Mutating a minibinder against an HxlR-type protein

The target is an HTH hxlR-type domain-containing protein from Bacillota.

Target sequence: MEIEPLENCSICPVEFAVNAIGGKWKILILYHLLNKDIIRFNELQKSLSTVTHRTLTRQLRELEEGGLVTRVAYAEMPPRVEYSLTDKGHSLTPILLQLQNWGLQHM

Starting binder sequence: SEGLTYEEIEEEIEELEELKEKYDKKAEKNEKKYKKLKKFKKKNPNGPPEEIKRLDKAIDKIWDIQNVFVAYVILLDDRIEELEELLQ

Folding the sequences together gives this model.
């Protein structure tokens, strides 16, 4: 398969994808959300063991703004916040599984 | 909220920012506490079962409390953002 450069590089599809899901935390967040339909903040933070709450909230907010993750806040005391993938987020399933397979083959 | 002057909105934002900082610091303290307990548990993998059980319970409690602190940070941040939009 030949990779061709696009003439209008201001909208490179690979660069767009990297901006949307790139980095250590966003891919890992999306992967963990695939395995669970709804997850609470502490379950994500615990699964990502070295992430600070400040980093995790920022990453989740960016994923929410990108339309990949949805957040639901419950009006109760104390308040509760839950996260899940949107339909757009779920469309990344084959990509995330291919990343998993690549990792398994080379680890 | 509606009908507030520009000055009143700025004042409320400042109050919410201070409250958010309080919960941010509480969450940071919890994270440091977790790191200490996790490090201790890793160094003592074959410790007495009763001590391991107590450590696991303390870690679970830290994570339960973390949900509360971070939920407040998130909701306060949401409110601050709403108010900042009124200043534009």
């Amino acid at each position: 398969m030949e990779i061709e450069p696009l003439e209008n590089c201001s909208i490179c599809p690979v660069e767009f994808a990297v901006n949307a899901i790139g980095g250590k935390w966003k891919i890992l967040i999306l992967y963990h959300l695939l395995n669970k339909d709804i997850i609470r903040f502490n379950e994500l933070q615990k699964s990502l063991s070295t992430v600070t709450h400040r980093t995790l909230t920022r990453q989740l907010r960016e994923l929410e703004e990108g339309g990949l993750v949805t957040r639901v806040a419950y009006a109760e005391m104390p308040p509760r916040v839950e996260y899940s993938l949107t339909d757009k987020g779920h469309s990344l399933t084959p990509i995330l599984l291919q990343l998993q397979n690549w990792g398994l083959q080379h680890m | 909220s509606e009908g507030l002057t520009y000055e009143e909105i700025e004042e409320e934002i400042e109050e919410l920012e201070e409250l958010k900082e309080k919960y941010d610091k509480k969450a940071e303290k919890n994270e440091k506490k977790y790191k200490k307990l996790k490090k201790f548990k890793k160094k003592n993998p074959n410790g007495p079962p009763e001590e391991i059980k107590r450590l696991d319970k303390a870690i679970d409690k830290i994570w339960d409390i973390q949900n509360v602190f971070v939920a407040y940070v998130i909701l306060l941040d949401d409110r601050i953002e709403e108010l900042e939009e009124l200043l534009q």

All structures and binding effects described here are computed predictions, not measurements.

Design 1 makes two mutations in the binder, E31L and D78S. E31, on helix 1, hydrogen-bonds to target Q45 and H53 and rests against T52, while D78, on helix 2, forms a salt bridge with target R71. The predicted call is far worse. No reliable placement on the target emerges, so there are no new contacts to read. Leucine cannot make glutamate's hydrogen bonds and serine has no charge, so either could be responsible. The starting binder remains the parent sequence, the best so far, on which the next design is built.

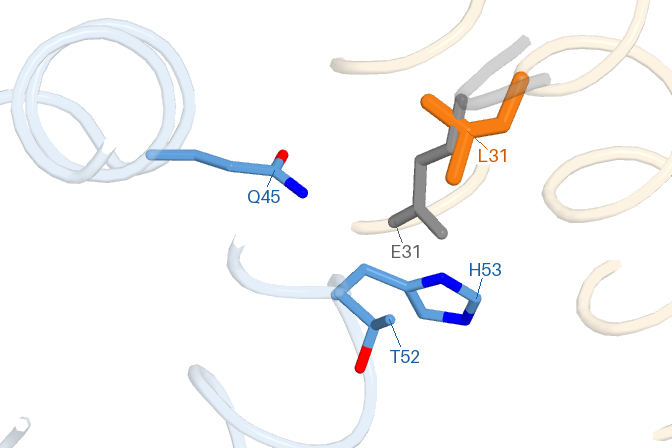
E31L beside target Q45, T52 and H53, with the old side chain gray, the new one orange and target residues blue. These views use one predicted model apiece and draw its polar contacts as dashes; the text goes by what most predictions agree on, which may be fewer bonds.

Design 2 combines N67Q and D77K on helix 2. N67 hydrogen-bonds to the side chain and backbone of target N42, and D77 pairs with target R61. Should both be made, recognition of the target is expected to deteriorate sharply. The modelled complex is too uncertain to interpret. Lysine may repel the arginine, or the longer glutamine may overshoot its partner. Neither mutation is kept.

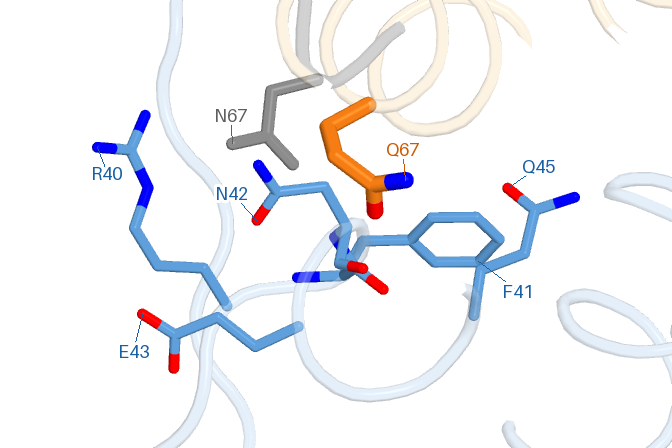
N67Q, overlaid on the parent's pose, near target R40, F41, N42, E43 and Q45.

Design 3 carries Y34I and E81D. Y34, on helix 1, only grazes target S49, and E81, on helix 2, forms a salt bridge with target R61. Introduced into the parent sequence, the pair produces a predicted gain in binding. I34 makes no lasting contact, D81 keeps the bridge, and binder D24 gains one to target R54. The shorter aspartate may hold its charge in place with less flexibility to lose, but neither mutation can be credited alone. Both enter the parent sequence.

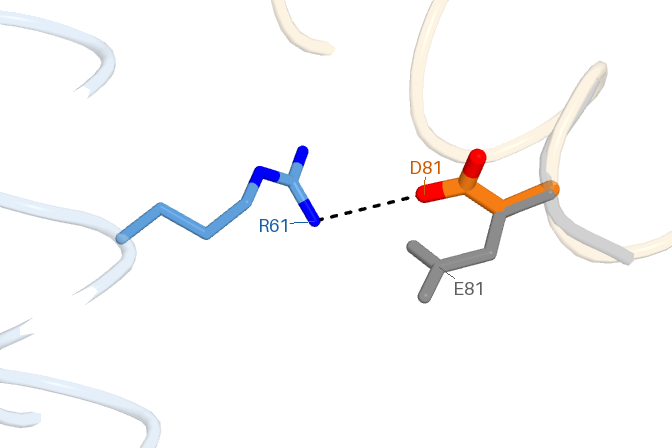
E81D beside target R61.

Design 4 tries E28R on helix 1 and L75M on helix 2. In the current parent, E28 just brushes target H53 and R54, and L75 lies against target P79. Next to the parent sequence, the variant is predicted to bind worse. R28 brings a positive charge close to target R54, which loses its packing with binder D24, and M75 shifts to target A75. Charge repulsion is a plausible cause, though leaving the proline may also matter. Both are dropped.

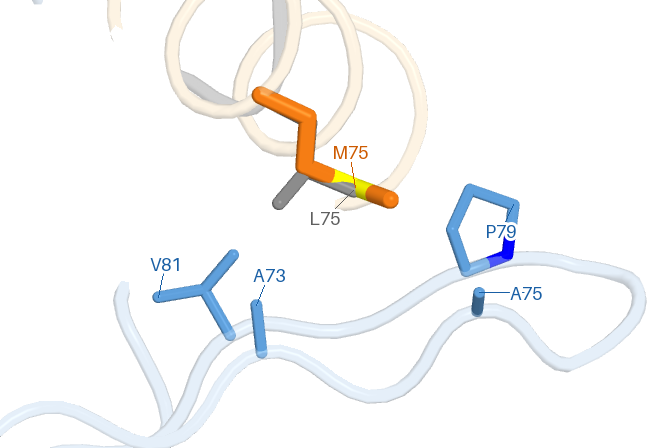
L75M among target A73, A75, P79 and V81.

Design 5 is W63D, on helix 2. The tryptophan lies across target Q45 and K46, and its backbone hydrogen-bonds to target N42. The mutation compromises predicted affinity. D63 forms a salt bridge with K46 but loses the other two partners. An exposed ion pair probably cannot repay the loss of a broad aromatic surface, and W63 stays.

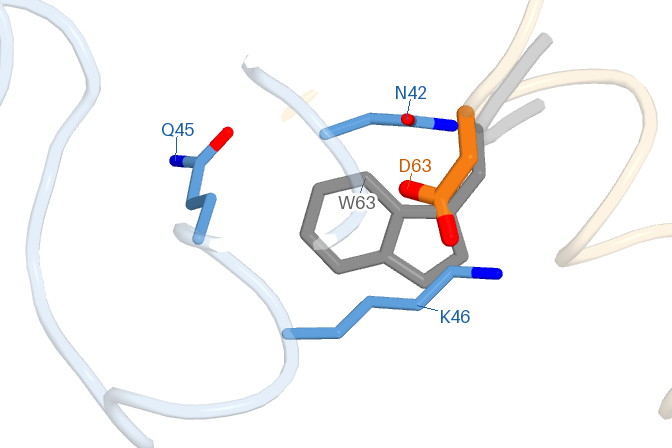
W63D with target N42, Q45 and K46.

Design 6 makes I74V, at a helix 2 position that sits against target R71. The computed call is better. Valine touches the same arginine, so the contacts do not explain the gain. Perhaps a side chain one carbon smaller lets the helix settle more comfortably. V74 joins the parent sequence.

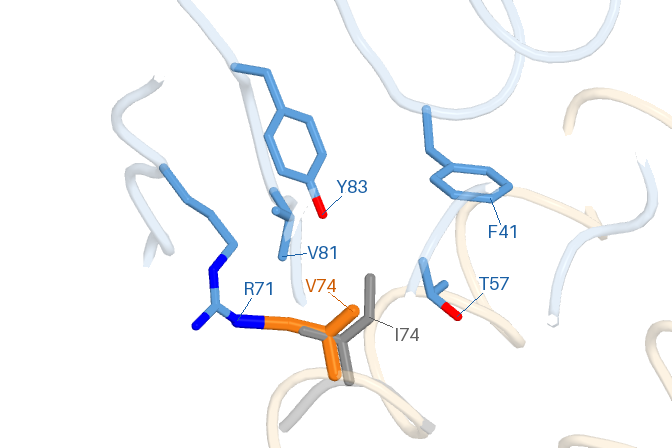
I74V surrounded by target F41, T57, R71, V81 and Y83.

Design 7 is D78L, replacing an aspartate that now bridges both target R61 and R71. Should it be made, recognition is predicted to deteriorate greatly. Leucine merely leans on R71. Binder D60 gains a salt bridge to target K46, but binder W63, Q66 and N67 lose contacts with target N42, Q45 and R40, respectively. A wholly nonpolar group beside two arginines may fit badly enough to shift the helix. The parent keeps D78.

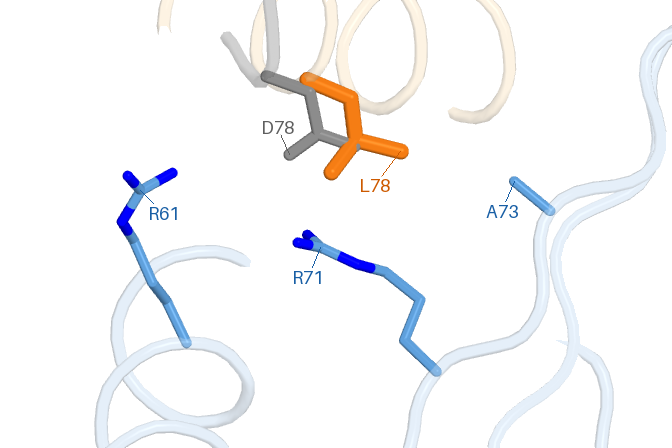
D78L near target R61, R71 and A73.

Design 8 pairs E28A with A71D. In this parent, E28 forms a salt bridge with target R54, and A71, on helix 2, nestles against target P79 and V81. Introduced together, they produce a loss in modelled binding. A28 only skims target H53, and R54 loses its bridges to both binder positions 28 and 21. D71 gains a salt bridge to target R40 and a hydrogen bond to the backbone of target V81. The lost bridges, or a charge in a snug site, could outweigh these additions. Neither is carried forward.

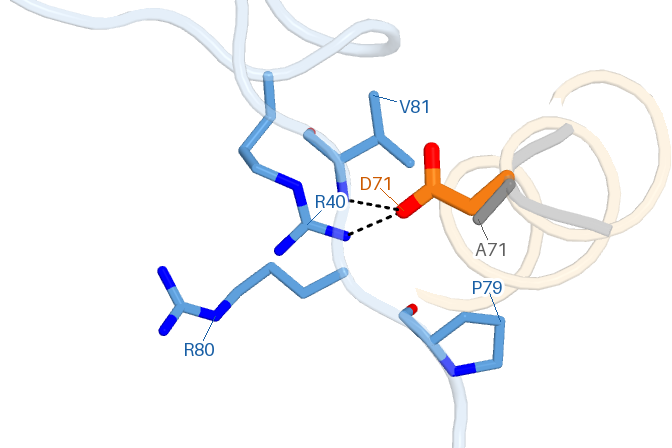
A71D with target R40, P79, R80 and V81.

Design 9 combines V70A and D78H on helix 2. V70 contacts target F41 and H53, and D78 bridges target R61 and R71. Next to the parent sequence, the variant is predicted to bind about equally well. A70 still touches F41 and its backbone hydrogen-bonds to H53, while H78 hardly reaches target E64 and R71. Binder Q66 moves from target Q45 to H53, and binder D24 and E31 each lose a hydrogen bond to H53. The rearrangement may offset the lost bridges, or polar histidine may suit this site better than leucine. The parent sequence stands.

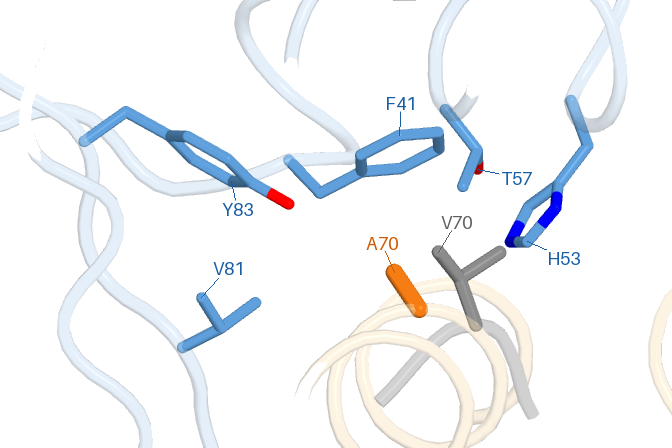
V70A among target F41, H53, T57, V81 and Y83.

Design 10 makes A71D alone, at the alanine facing target P79 and V81. The mutation compromises computed affinity. Aspartate again bonds to target R40 and the V81 backbone, but binder D77 loses its bridge to target R61. So A71D is unfavorable even with E28 present, possibly because stripping water from a carboxylate and making room for it cost more than the new bonds return. A71 stays.

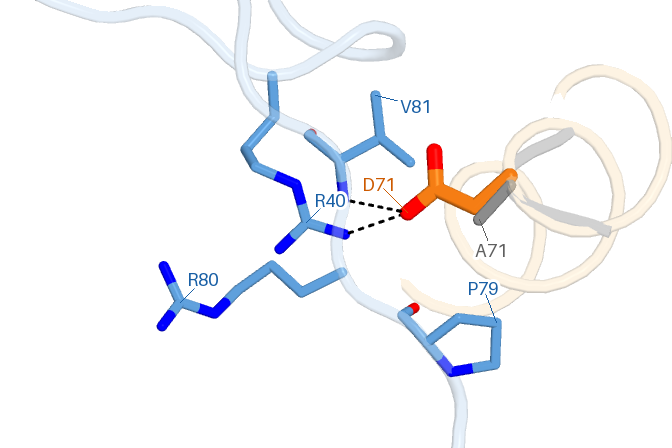
A71D beside target R40, P79, R80 and V81.

Design 11 tries D24Y and V74I. D24, on helix 1, hydrogen-bonds to target H53 and pairs with R54, while V74 touches target R71. The predicted call is far worse. Tyrosine lies against H53 and R54 without the salt bridge, I74 adds a contact with target V81, and binder W63, Q66 and N67 each lose an interaction. Restoring isoleucine undoes the gain of design 6, and removing the acid probably adds to the cost. Both are discarded.

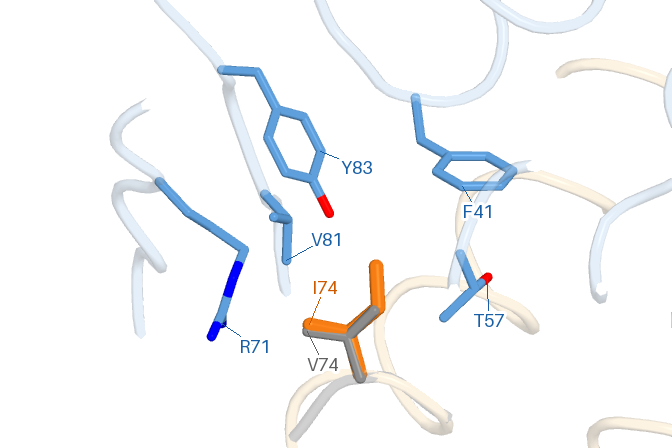
V74I with target F41, T57, R71, V81 and Y83.

Design 12 carries E31D and Y72H. E31 engages target Q45, T52 and H53, and Y72, on helix 2, rests on target P79. Should both be made, recognition is expected to deteriorate. Both new residues keep the old partners, so the contacts offer no explanation. A shorter acid might strain the hydrogen bonds, or a smaller ring might cover the proline less well. The parent sequence is unchanged.

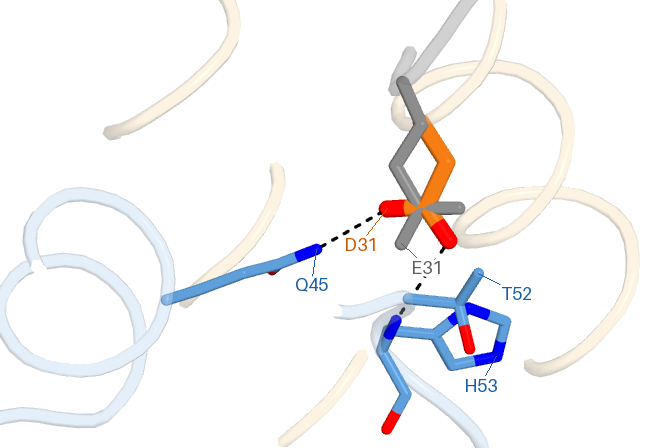
E31D near target Q45, T52 and H53.

Design 13 makes E31D again, now with V68E, replacing a helix 2 valine that touches target P78. Introduced into the parent sequence, these produce a predicted loss in binding. Again the contacts are preserved. Suspicion falls on E31D, shared by two weaker designs, but it is not tested alone, and a charge against proline could also be costly. Neither is adopted.

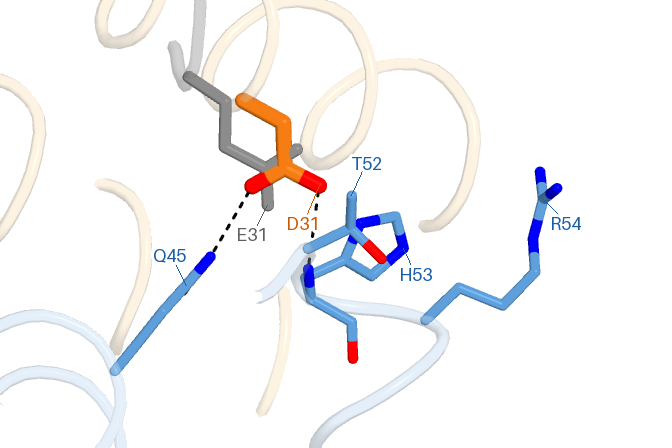
E31D with target Q45, T52, H53 and R54.

Design 14 is Q66R, at a helix 2 glutamine that hydrogen-bonds to target Q45. Next to the parent sequence, the variant is predicted to bind far worse. It finds no dependable bound arrangement, so the cause is a guess: arginine may be too long, or its charge unwelcome, in this part of the interface. Q66 is retained.

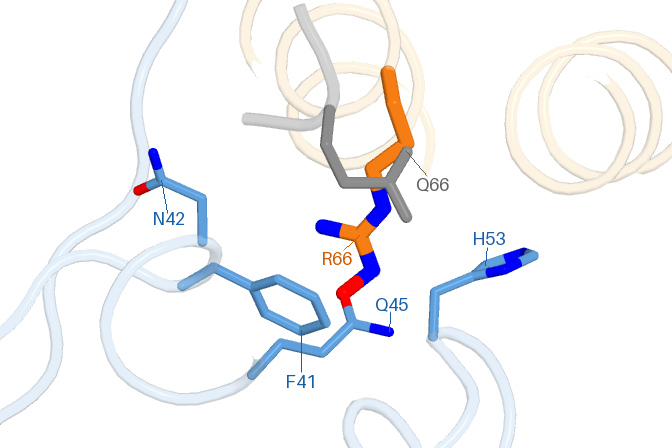
Q66R near target F41, N42, Q45 and H53.

Design 15 is N67S. The asparagine touches target R40 and hydrogen-bonds to both the backbone and side chain of target N42. The mutation compromises predicted affinity. Serine still touches N42 but makes neither bond, binder W63 lets go of N42, and binder Q66 loses target Q45. Binder A71 picks up a contact with target R80. Asparagine's particular reach and amide group appear to organize the neighboring contacts, and N67 stays.

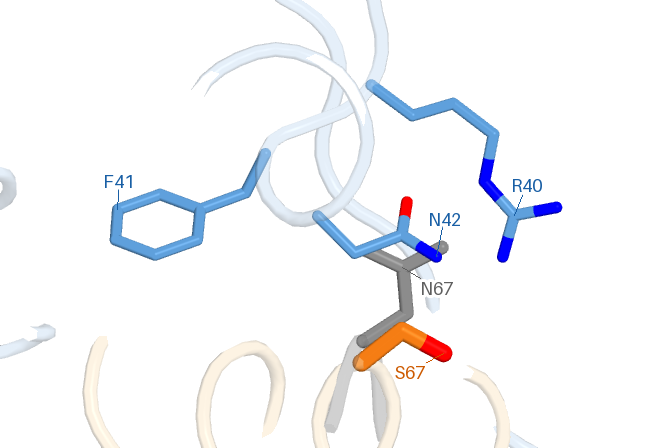
N67S beside target R40, F41 and N42.

Design 16 combines N67S, at that same partner of target N42, with K35A, at a helix 1 lysine that has no stable target contact. The computed call is worse. A35 also stays clear of the target, and the same hydrogen bonds disappear as with N67S alone. Serine is therefore the likely cause, with no evident rescue from K35A. Neither is kept.

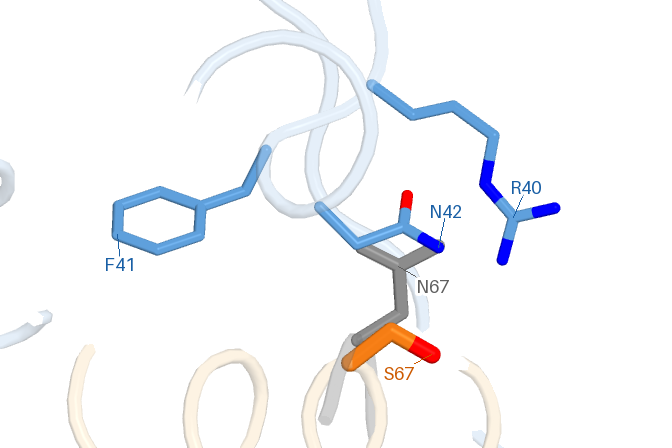
N67S with target R40, F41 and N42.

The best overall is design 6, which carries Y34I, I74V and E81D. Its interface is modelled with confidence, and it is predicted to bind far better than the starting binder.

Final binder sequence: SEGLTYEEIEEEIEELEELKEKYDKKAEKNEKKIKKLKKFKKKNPNGPPEEIKRLDKAIDKIWDIQNVFVAYVVLLDDRIDELEELLQ

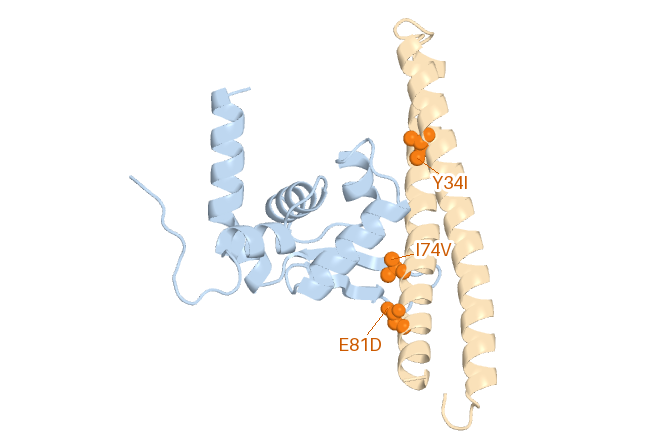
The final complex, with the target pale blue, the binder pale orange and side chains that differ from the start as orange spheres.

The predictions favor a binder that meets this target's arginines with acids: E21, D24 and E28 facing target R54, and D77, D78 and D81 facing target R61, with D78 also reaching target R71. The charge at 78 is not indispensable, since histidine is tolerated alongside V70A, but leucine there fares badly. They also favor polar side chains of the appropriate length, with E31 at target Q45 and H53, Q66 at target Q45 and N67 at target N42, supported by the broad ring of binder W63.

For packing, the predictions favor small nonpolar residues at binder positions 71 and 74, alanine and valine respectively. The best design also keeps V70 against target F41, and V68, Y72 and L75 against the target's P78 and P79 loop, although these positions are only varied in pairs. The predictions argue against putting a charge at binder positions 63, 66 or 71, against shortening N67 and, less certainly, against shortening E31 or placing positive residues opposite the arginines. A new salt bridge is no guarantee of better predicted binding when it disturbs the contacts already there.